# Substitutions in a minibinder against a Pedobacter receiver domain

The target was a response regulator receiver domain-containing protein from Pedobacter.

Target sequence: MTNIPIATEKRKLLIFEDEDSMQTILTEVLISDRFQVEFVSKEAIGETNSSEPELILLDHSTAPLSHAENLCEKIKSSFPTTPLIVLSAYPLNNFCNYANHMDLFIAKPFDLNHFLSSIESCLTKG

Starting binder sequence: SPKERLHEKLTPKEYRLMKRIVRKLYKKWRKNPKVSFEQFLKNTGRKLATFSFNFDDDEIIELIQ

Computed backbone of the complex, before any changes:
Amino acid sequence: MTNIPIATEKRKLLIFEDEDSMQTILTEVLISDRFQVEFVSKEAIGETNSSEPELILLDHSTAPLSHAENLCEKIKSSFPTTPLIVLSAYPLNNFCNYANHMDLFIAKPFDLNHFLSSIESCLTKG
Amino acid sequence: SPKERLHEKLTPKEYRLMKRIVRKLYKKWRKNPKVSFEQFLKNTGRKLATFSFNFDDDEIIELIQ
């Protein structure tokens, strides 16, 4: 009896990032047989028709801090059960009012191994 | 005086990743160069706060080959 190999499904990552150079960087960092990456504009938050992502990354480094809570709330409204990681060069203290609207905060600059392990951790179901 | 090579500064995985990133950034920069590529990399590293792109000319040449 031959076991049929189980094809590893790529885990779908939805990334809100508008900077072209950052999209280039994130694409190369996340190159893997394990991830399928889709970039979406932050202006399209709330209007996104992406098929159910397994994890969402929001790069908030290039947007005014006054918009951070609104963006996280909109993402959680559209994807209420999907883990949300916020990437930012701003200190975590600037996001204290938003803690209920994100699952993980990753400060930039980030350690590559910490970044990848954080994604894996969020993808693992408890 | 001895100079630390890129292979000594970076793990093999980091080196391959950095080479892919810098080569793609170089291709984007050359379409509309406003500053030197070295300055573009430094500006990009500060703006995006992801990696230090403080490479000298010899290191840049190695990375984009």
């Amino acid at each position: 009896m031959t076991n049929i190999p189980i094809a590893t499904e790529k885990r779908k990552l939805l990334i809100f990032e508008d900077e072209d150079s950052m999209q280039t960087i994130l694409t190369e960092v996340l190159i893997s047989d394990r991830f399928q990456v889709e970039f979406v504009s932050k202006e399209a938050i709330g209007e996104t028709n992406s098929s159910e992502p397994e994890l969402i990354l929001l790069d908030h480094s290039t947007a005014p801090l006054s918009h951070a809570e609104n963006l996280c709330e909109k993402i959680k409204s559209s994807f209420p059960t999907t883990p949300l990681i916020v990437l930012s060069a701003y200190p975590l203290n600037n996001f204290c009012n938003y803690a209920n609207h994100m699952d993980l905060f990753i400060a930039k600059p980030f350690d590559l191994n910490h970044f990848l392990s954080s994604i894996e951790s969020c993808l693992t179901k408890g | 005086s001895p100079k630390e090579r890129l292979h000594e500064k970076l793990t093999p995985k980091e080196y391959r990743l950095m080479k892919r990133i810098v080569r793609k950034l170089y291709k984007k920069w050359r379409k509309n160069p406003k500053v030197s590529f070295e300055q573009f990399l430094k500006n990009t590293g500060r703006k995006l706060a992801t990696f230090s792109f403080n490479f000298d000319d010899d290191e840049i040449i190695e990375l984009i080959q």

Every structure here was computed rather than measured, so read each effect on binding as a prediction.

## Helices 2 and 3 against the target

The first variant, K13R/A49G, had about the same predicted affinity as the starting design, which remained the baseline. On binder helix 2, K13 had no steady contact, whereas R13 packed against target L112 and hydrogen-bonded to N113. On helix 3, A49 had rested against target K108, but G49 only grazed K108 and P109. A gain and a loss may have cancelled.

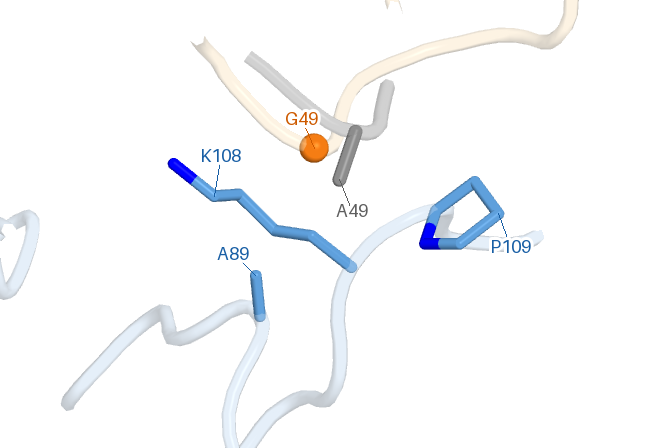
A49G beside target A89, K108 and P109, with the old side chain in gray, the new residue in orange and target residues in blue. The close-ups each come from a single predicted structure, whose polar contacts are dashed; a bond that most other predictions lack is treated as absent in the text.

The L25H/A49I substitutions sharply reduced predicted affinity. Binder L25 had lain against target S21 and T24, and A49 against target K108, but the variant could not be placed reliably. A polar ring at 25 or a bulky, branched side chain at 49 may have spoiled the fit.

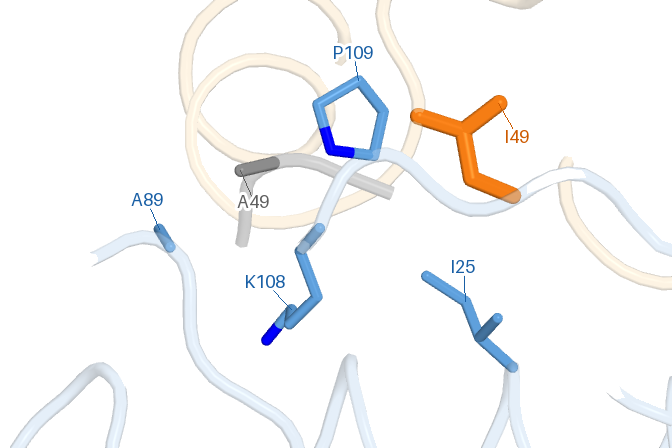
A49I laid onto the baseline pose, near target I25, A89, K108 and P109.

K13M/F51H performed worse than the baseline in the predictions, and its binding pose was uncertain. Binder F51 had covered target I25 and V29, a hydrophobic patch that would offer histidine no hydrogen-bonding side chains. That makes F51H the likelier culprit, since K13 had no steady contact to lose.

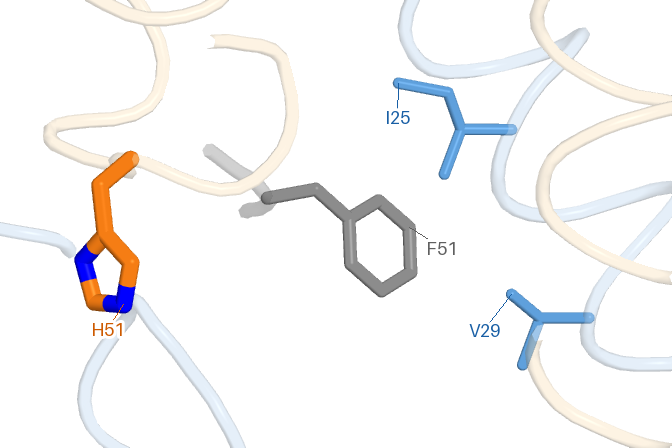
F51H overlaid on the baseline pose, with target I25 and V29.

For T44R/L48R, predicted affinity was far below the baseline's. On binder helix 3, T44 had only brushed target S21, while L48 sat against target E19, S21 and M22 and made a backbone hydrogen bond to K108. No dependable pose emerged, perhaps because two long, charged side chains were hard to accommodate there.

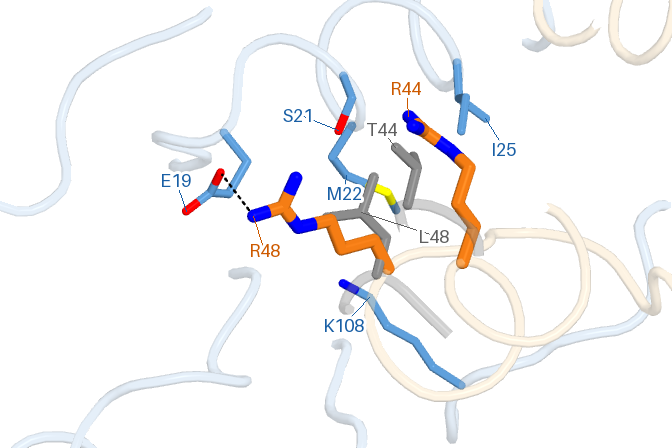
L48R and T44R with target E19, S21, M22, I25 and K108.

K28R/L48D lowered the computed affinity. Binder D48 gave up leucine's packing and formed a salt bridge with target K108, but also came near the like charge of target D59. Binder R28 still touched target D20 and hydrogen-bonded to T24, yet lacked lysine's salt bridge to D20. Binder R20, A49 and T50 lost packing too, so the new polar contacts apparently did not cover the cost.

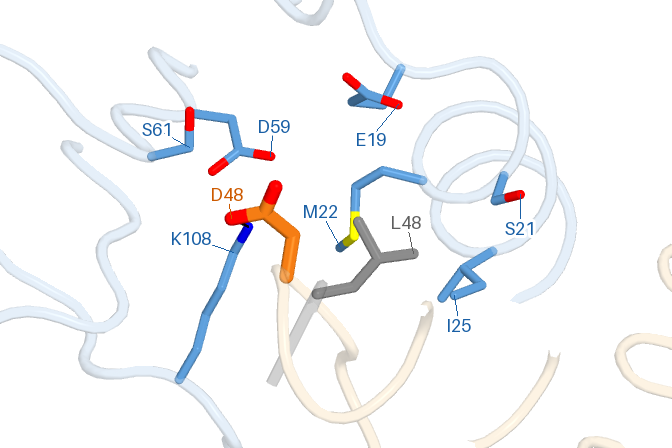
L48D among target E19, M22, D59 and K108.

## Helix 2 and the surface around target E28

I21N/K24Y was predicted to perform far worse than the baseline. Binder I21 had packed against target I25 and E28, while K24 lay along target T24 and E28 and paired with the glutamate's charge. The variant had no trustworthy pose, plausibly because it removed a hydrophobic contact and a salt bridge together.

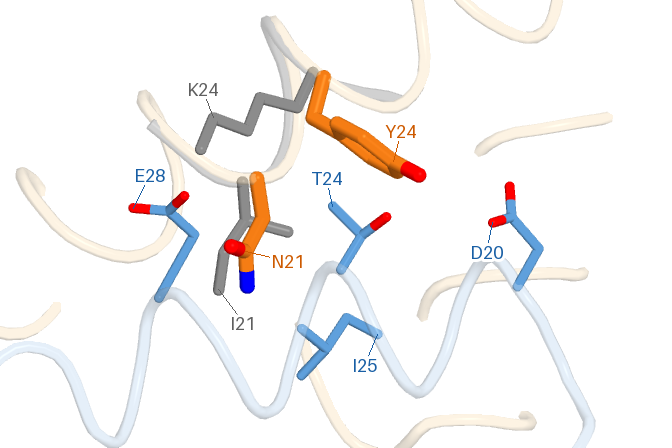
K24Y and I21N superimposed on the baseline pose, beside target D20, T24, I25 and E28.

The modeled affinity of L17K/I21Y was much lower than the baseline's. Binder L17 had nestled against target E28, V29 and L112. Lysine would bring a charge to that largely nonpolar spot, and tyrosine at 21 would need more room over target I25. With no reliable pose, both explanations remain inferences.

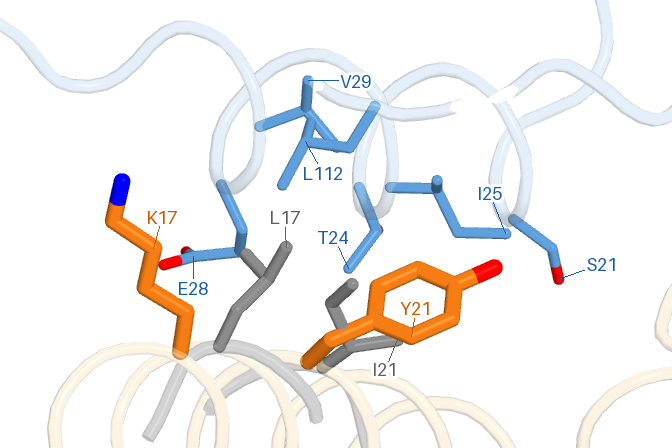
L17K and I21Y laid onto the baseline pose, with target I25, E28, V29 and L112.

The R20N/L48D pair reduced predicted affinity. Binder R20 had held target E28 through packing, a salt bridge and a hydrogen bond to its backbone, but the short, neutral N20 hardly reached it. Binder D48 kept the backbone hydrogen bond to target K108, though it again lost leucine's packing and approached target D59. The salt bridge from binder K47 to target E19 also disappeared, as did A49's packing against target K108.

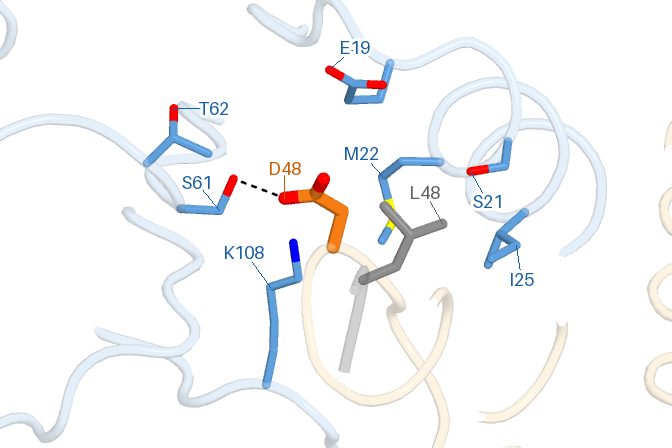
L48D with target E19, S21, M22, S61, T62 and K108.

R20H/T44N fared far worse than the baseline in the modeling, with no convincing placement on the target. Histidine is shorter than arginine and mostly uncharged, so it probably could not keep the salt bridge to target E28. Binder T44's slight contact explains little, although asparagine is a poor helix former and may have unsettled helix 3.

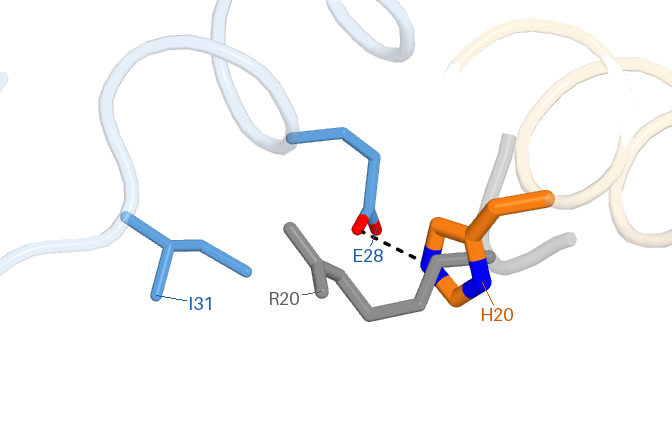
R20H beside target E28 and I31.

Expected affinity for L17Y/T44Q fell far short of the baseline's, and the pose was unresolved. Tyrosine may have been too large or polar for leucine's place against target V29 and L112. Binder position 44, at the fringe near target S21, changed too, so its share of the loss is unknown.

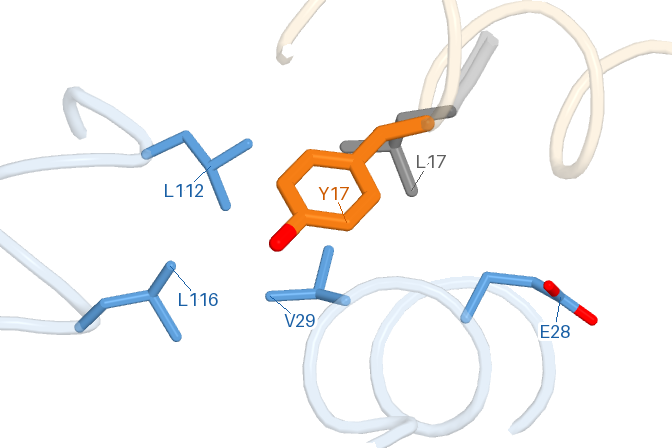
L17Y near target E28, V29, L112 and L116.

K24Y/L25M greatly weakened predicted binding. Tyrosine could not reproduce binder K24's salt bridge with target E28, and methionine would put a more flexible chain where L25 had met target S21 and T24. The missing charge is a reasonable suspect, but the modeled complex was too uncertain to confirm it.

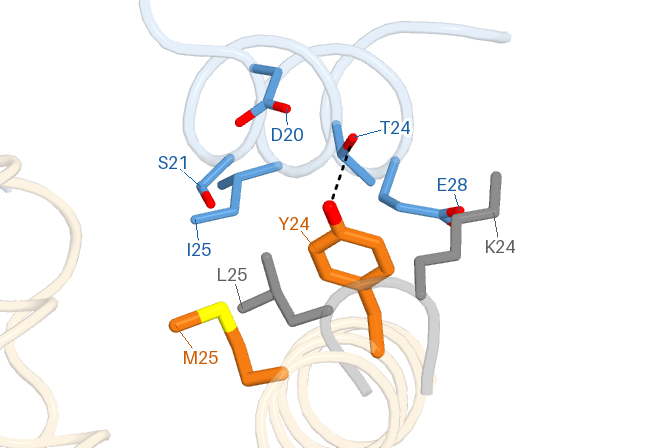
K24Y and L25M with target D20, S21, T24, I25 and E28.

K13Q/L17H was computed to perform much worse than the baseline and found no well-defined pose. Binder K13 had made no lasting contact, which points toward position 17. Like lysine and tyrosine, histidine would bring a polar group to the hydrophobic surface of target V29 and L112.

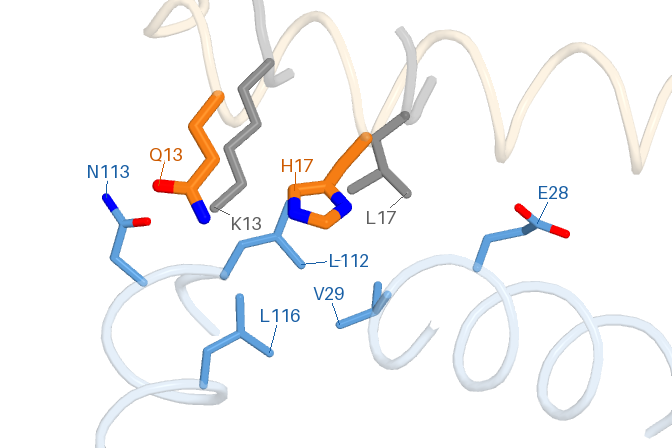
L17H and K13Q near target E28, V29, L112, N113 and L116.

With K24V/F51N, predicted affinity was lower than the baseline's. Binder V24 still touched target E28 but lost the salt bridge and the contact with T24. Binder N51 left target I25 and V29 and only skimmed F110. Elsewhere, binder K13, E14 and L25 gained contacts with target E120, N113 and I25, respectively, while binder L17 and R20 lost packing. The rearrangement apparently could not replace what was lost.

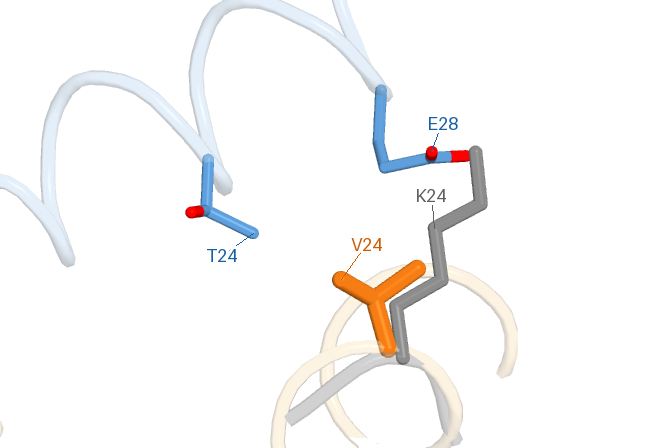
K24V with target T24 and E28, the old binder laid onto the new pose.

## Around target M22, V29 and F110

The L17I/L48V substitutions enhanced predicted affinity, and this variant became the baseline. Binder I17 kept target V29 and L112 but let go of E28. V48 retained the packing against target M22 and the backbone hydrogen bond to K108 while releasing E19 and S21, and neighboring binder K47 gained packing against E19. Both substitutions preserved aliphatic character, but the contacts do not clearly explain the gain or show which one supplied it.

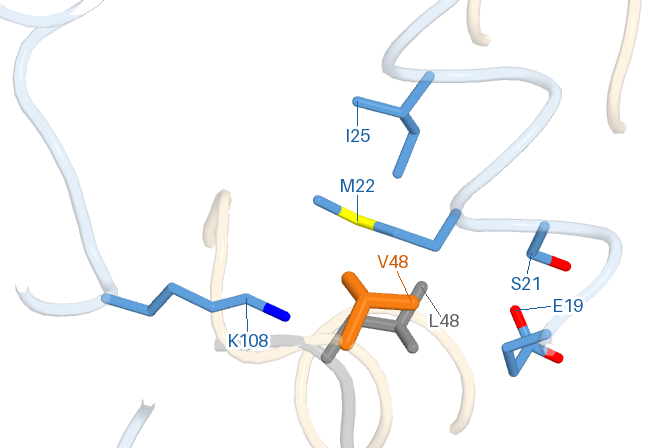
L48V beside target E19, S21, M22, I25 and K108.

I17V/I21L performed far worse than this new baseline in the predictions and could not be positioned with confidence. Valine would shorten the reach toward target V29 and L112, while leucine would move the branch point of the side chain lying on target I25 and E28. Both are conservative changes, which suggests that shape mattered here as well as hydrophobicity.

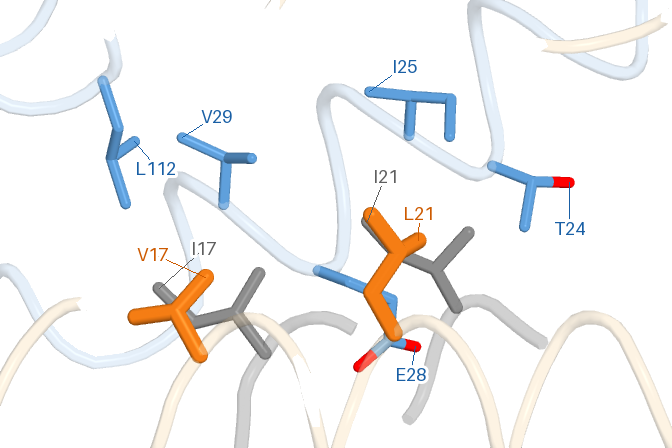
I21L and I17V with target T24, I25, E28, V29 and L112.

The computed affinity of K28E/T50R was far lower than the baseline's. Binder E28 hydrogen-bonded to target T24, but reversing the charge removed the salt bridge with target D20. Binder T50 had packed against target M22 and F110, whereas the long R50 made only glancing contact with P109 and F110. Binder K47 also lost its packing against target E19. Either substitution could account for the drop.

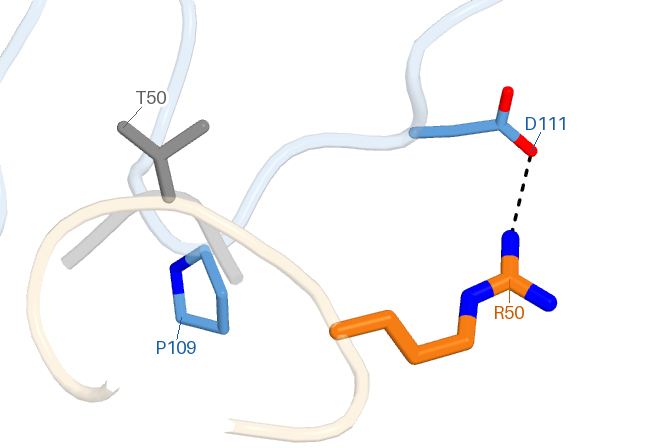
T50R near target P109 and D111, the old binder laid onto the new pose.

I17L/F55L strongly enhanced predicted affinity and was carried forward as the baseline. Restoring binder L17 regained target E28 and kept V29, though not L112. Position 55, in the loop after helix 3, had no steady target contact with either side chain. Elsewhere, binder L25 gained packing against target I25, and K47 against target M22. Binder K28 traded packing for a hydrogen bond with target T24, while R20 lost its packing against target E28 and its hydrogen bond to that backbone. F55L may have changed how the helices settled, but it was not tested alone, and the direct contacts do not explain so large a gain.

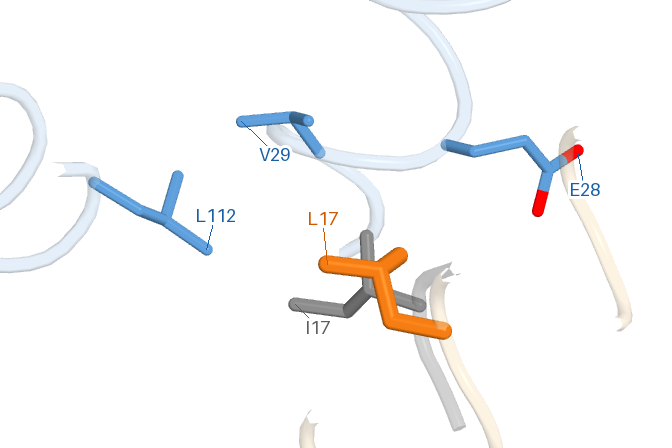
I17L beside target E28, V29 and L112.

E8S/K47L was predicted to perform on par with the baseline and was not kept. Binder position 8, on helix 1, had no steady target contact before or after. L47 lost the salt bridge to target E19 but packed against S21, M22 and I25, and binder R46 took over the pairing with E19. Binder T50 and F51 added contacts with target M22 and F115, respectively. The charge at 47 seemed dispensable, perhaps because a neighbor could supply it.

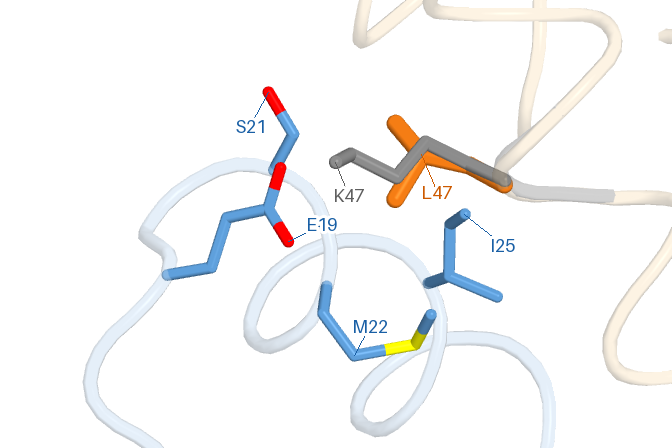
K47L with target E19, S21, M22 and I25.

## The whole interface

The best design was the I17L/F55L variant, with a predicted affinity far above that of the start. Because position 17 had returned to leucine, its net substitutions were just L48V/F55L.

Final binder sequence: SPKERLHEKLTPKEYRLMKRIVRKLYKKWRKNPKVSFEQFLKNTGRKVATFSFNLDDDEIIELIQ

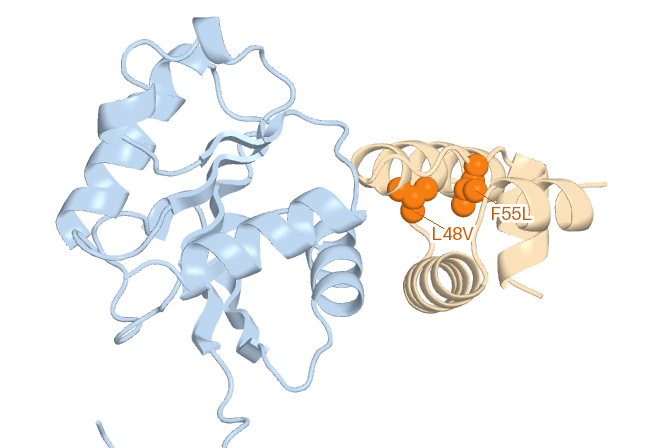
The final complex, with the target in pale blue, the binder in pale orange and the side chains changed by L48V/F55L as orange spheres.

The predictions favored a binder that covers target M22, I25, V29 and F110 with well-fitted hydrophobic side chains. On helix 2, that meant leucine or isoleucine at 17, isoleucine at 21 and leucine at 25. On helix 3, it meant phenylalanine at 51, which in the final model reached target M22, I25, L26, V29 and F110. Beside it, the compact binder T50 and S52 hydrogen-bonded to the backbone of target F110, and binder F53 covered target L112.

Around that core, the models favored positive side chains facing the target's acids: binder R20 and K24 for E28, K28 for D20, and K47 or R46 for E19. Valine at 48 and leucine at 55 belonged to the preferred combination, although neither was a steady contact in the final model, so their contribution may be indirect.

The predictions argued against polar or bulky residues at binder positions 17 and 21, polar replacements for F51, a charge at 48 or 50, and loss of the helix 2 salt bridges. Even conservative changes at 17 and 21 were costly when combined. Since all substitutions came in pairs, these preferences are firmest where several variants agreed, as at positions 17, 21 and 48.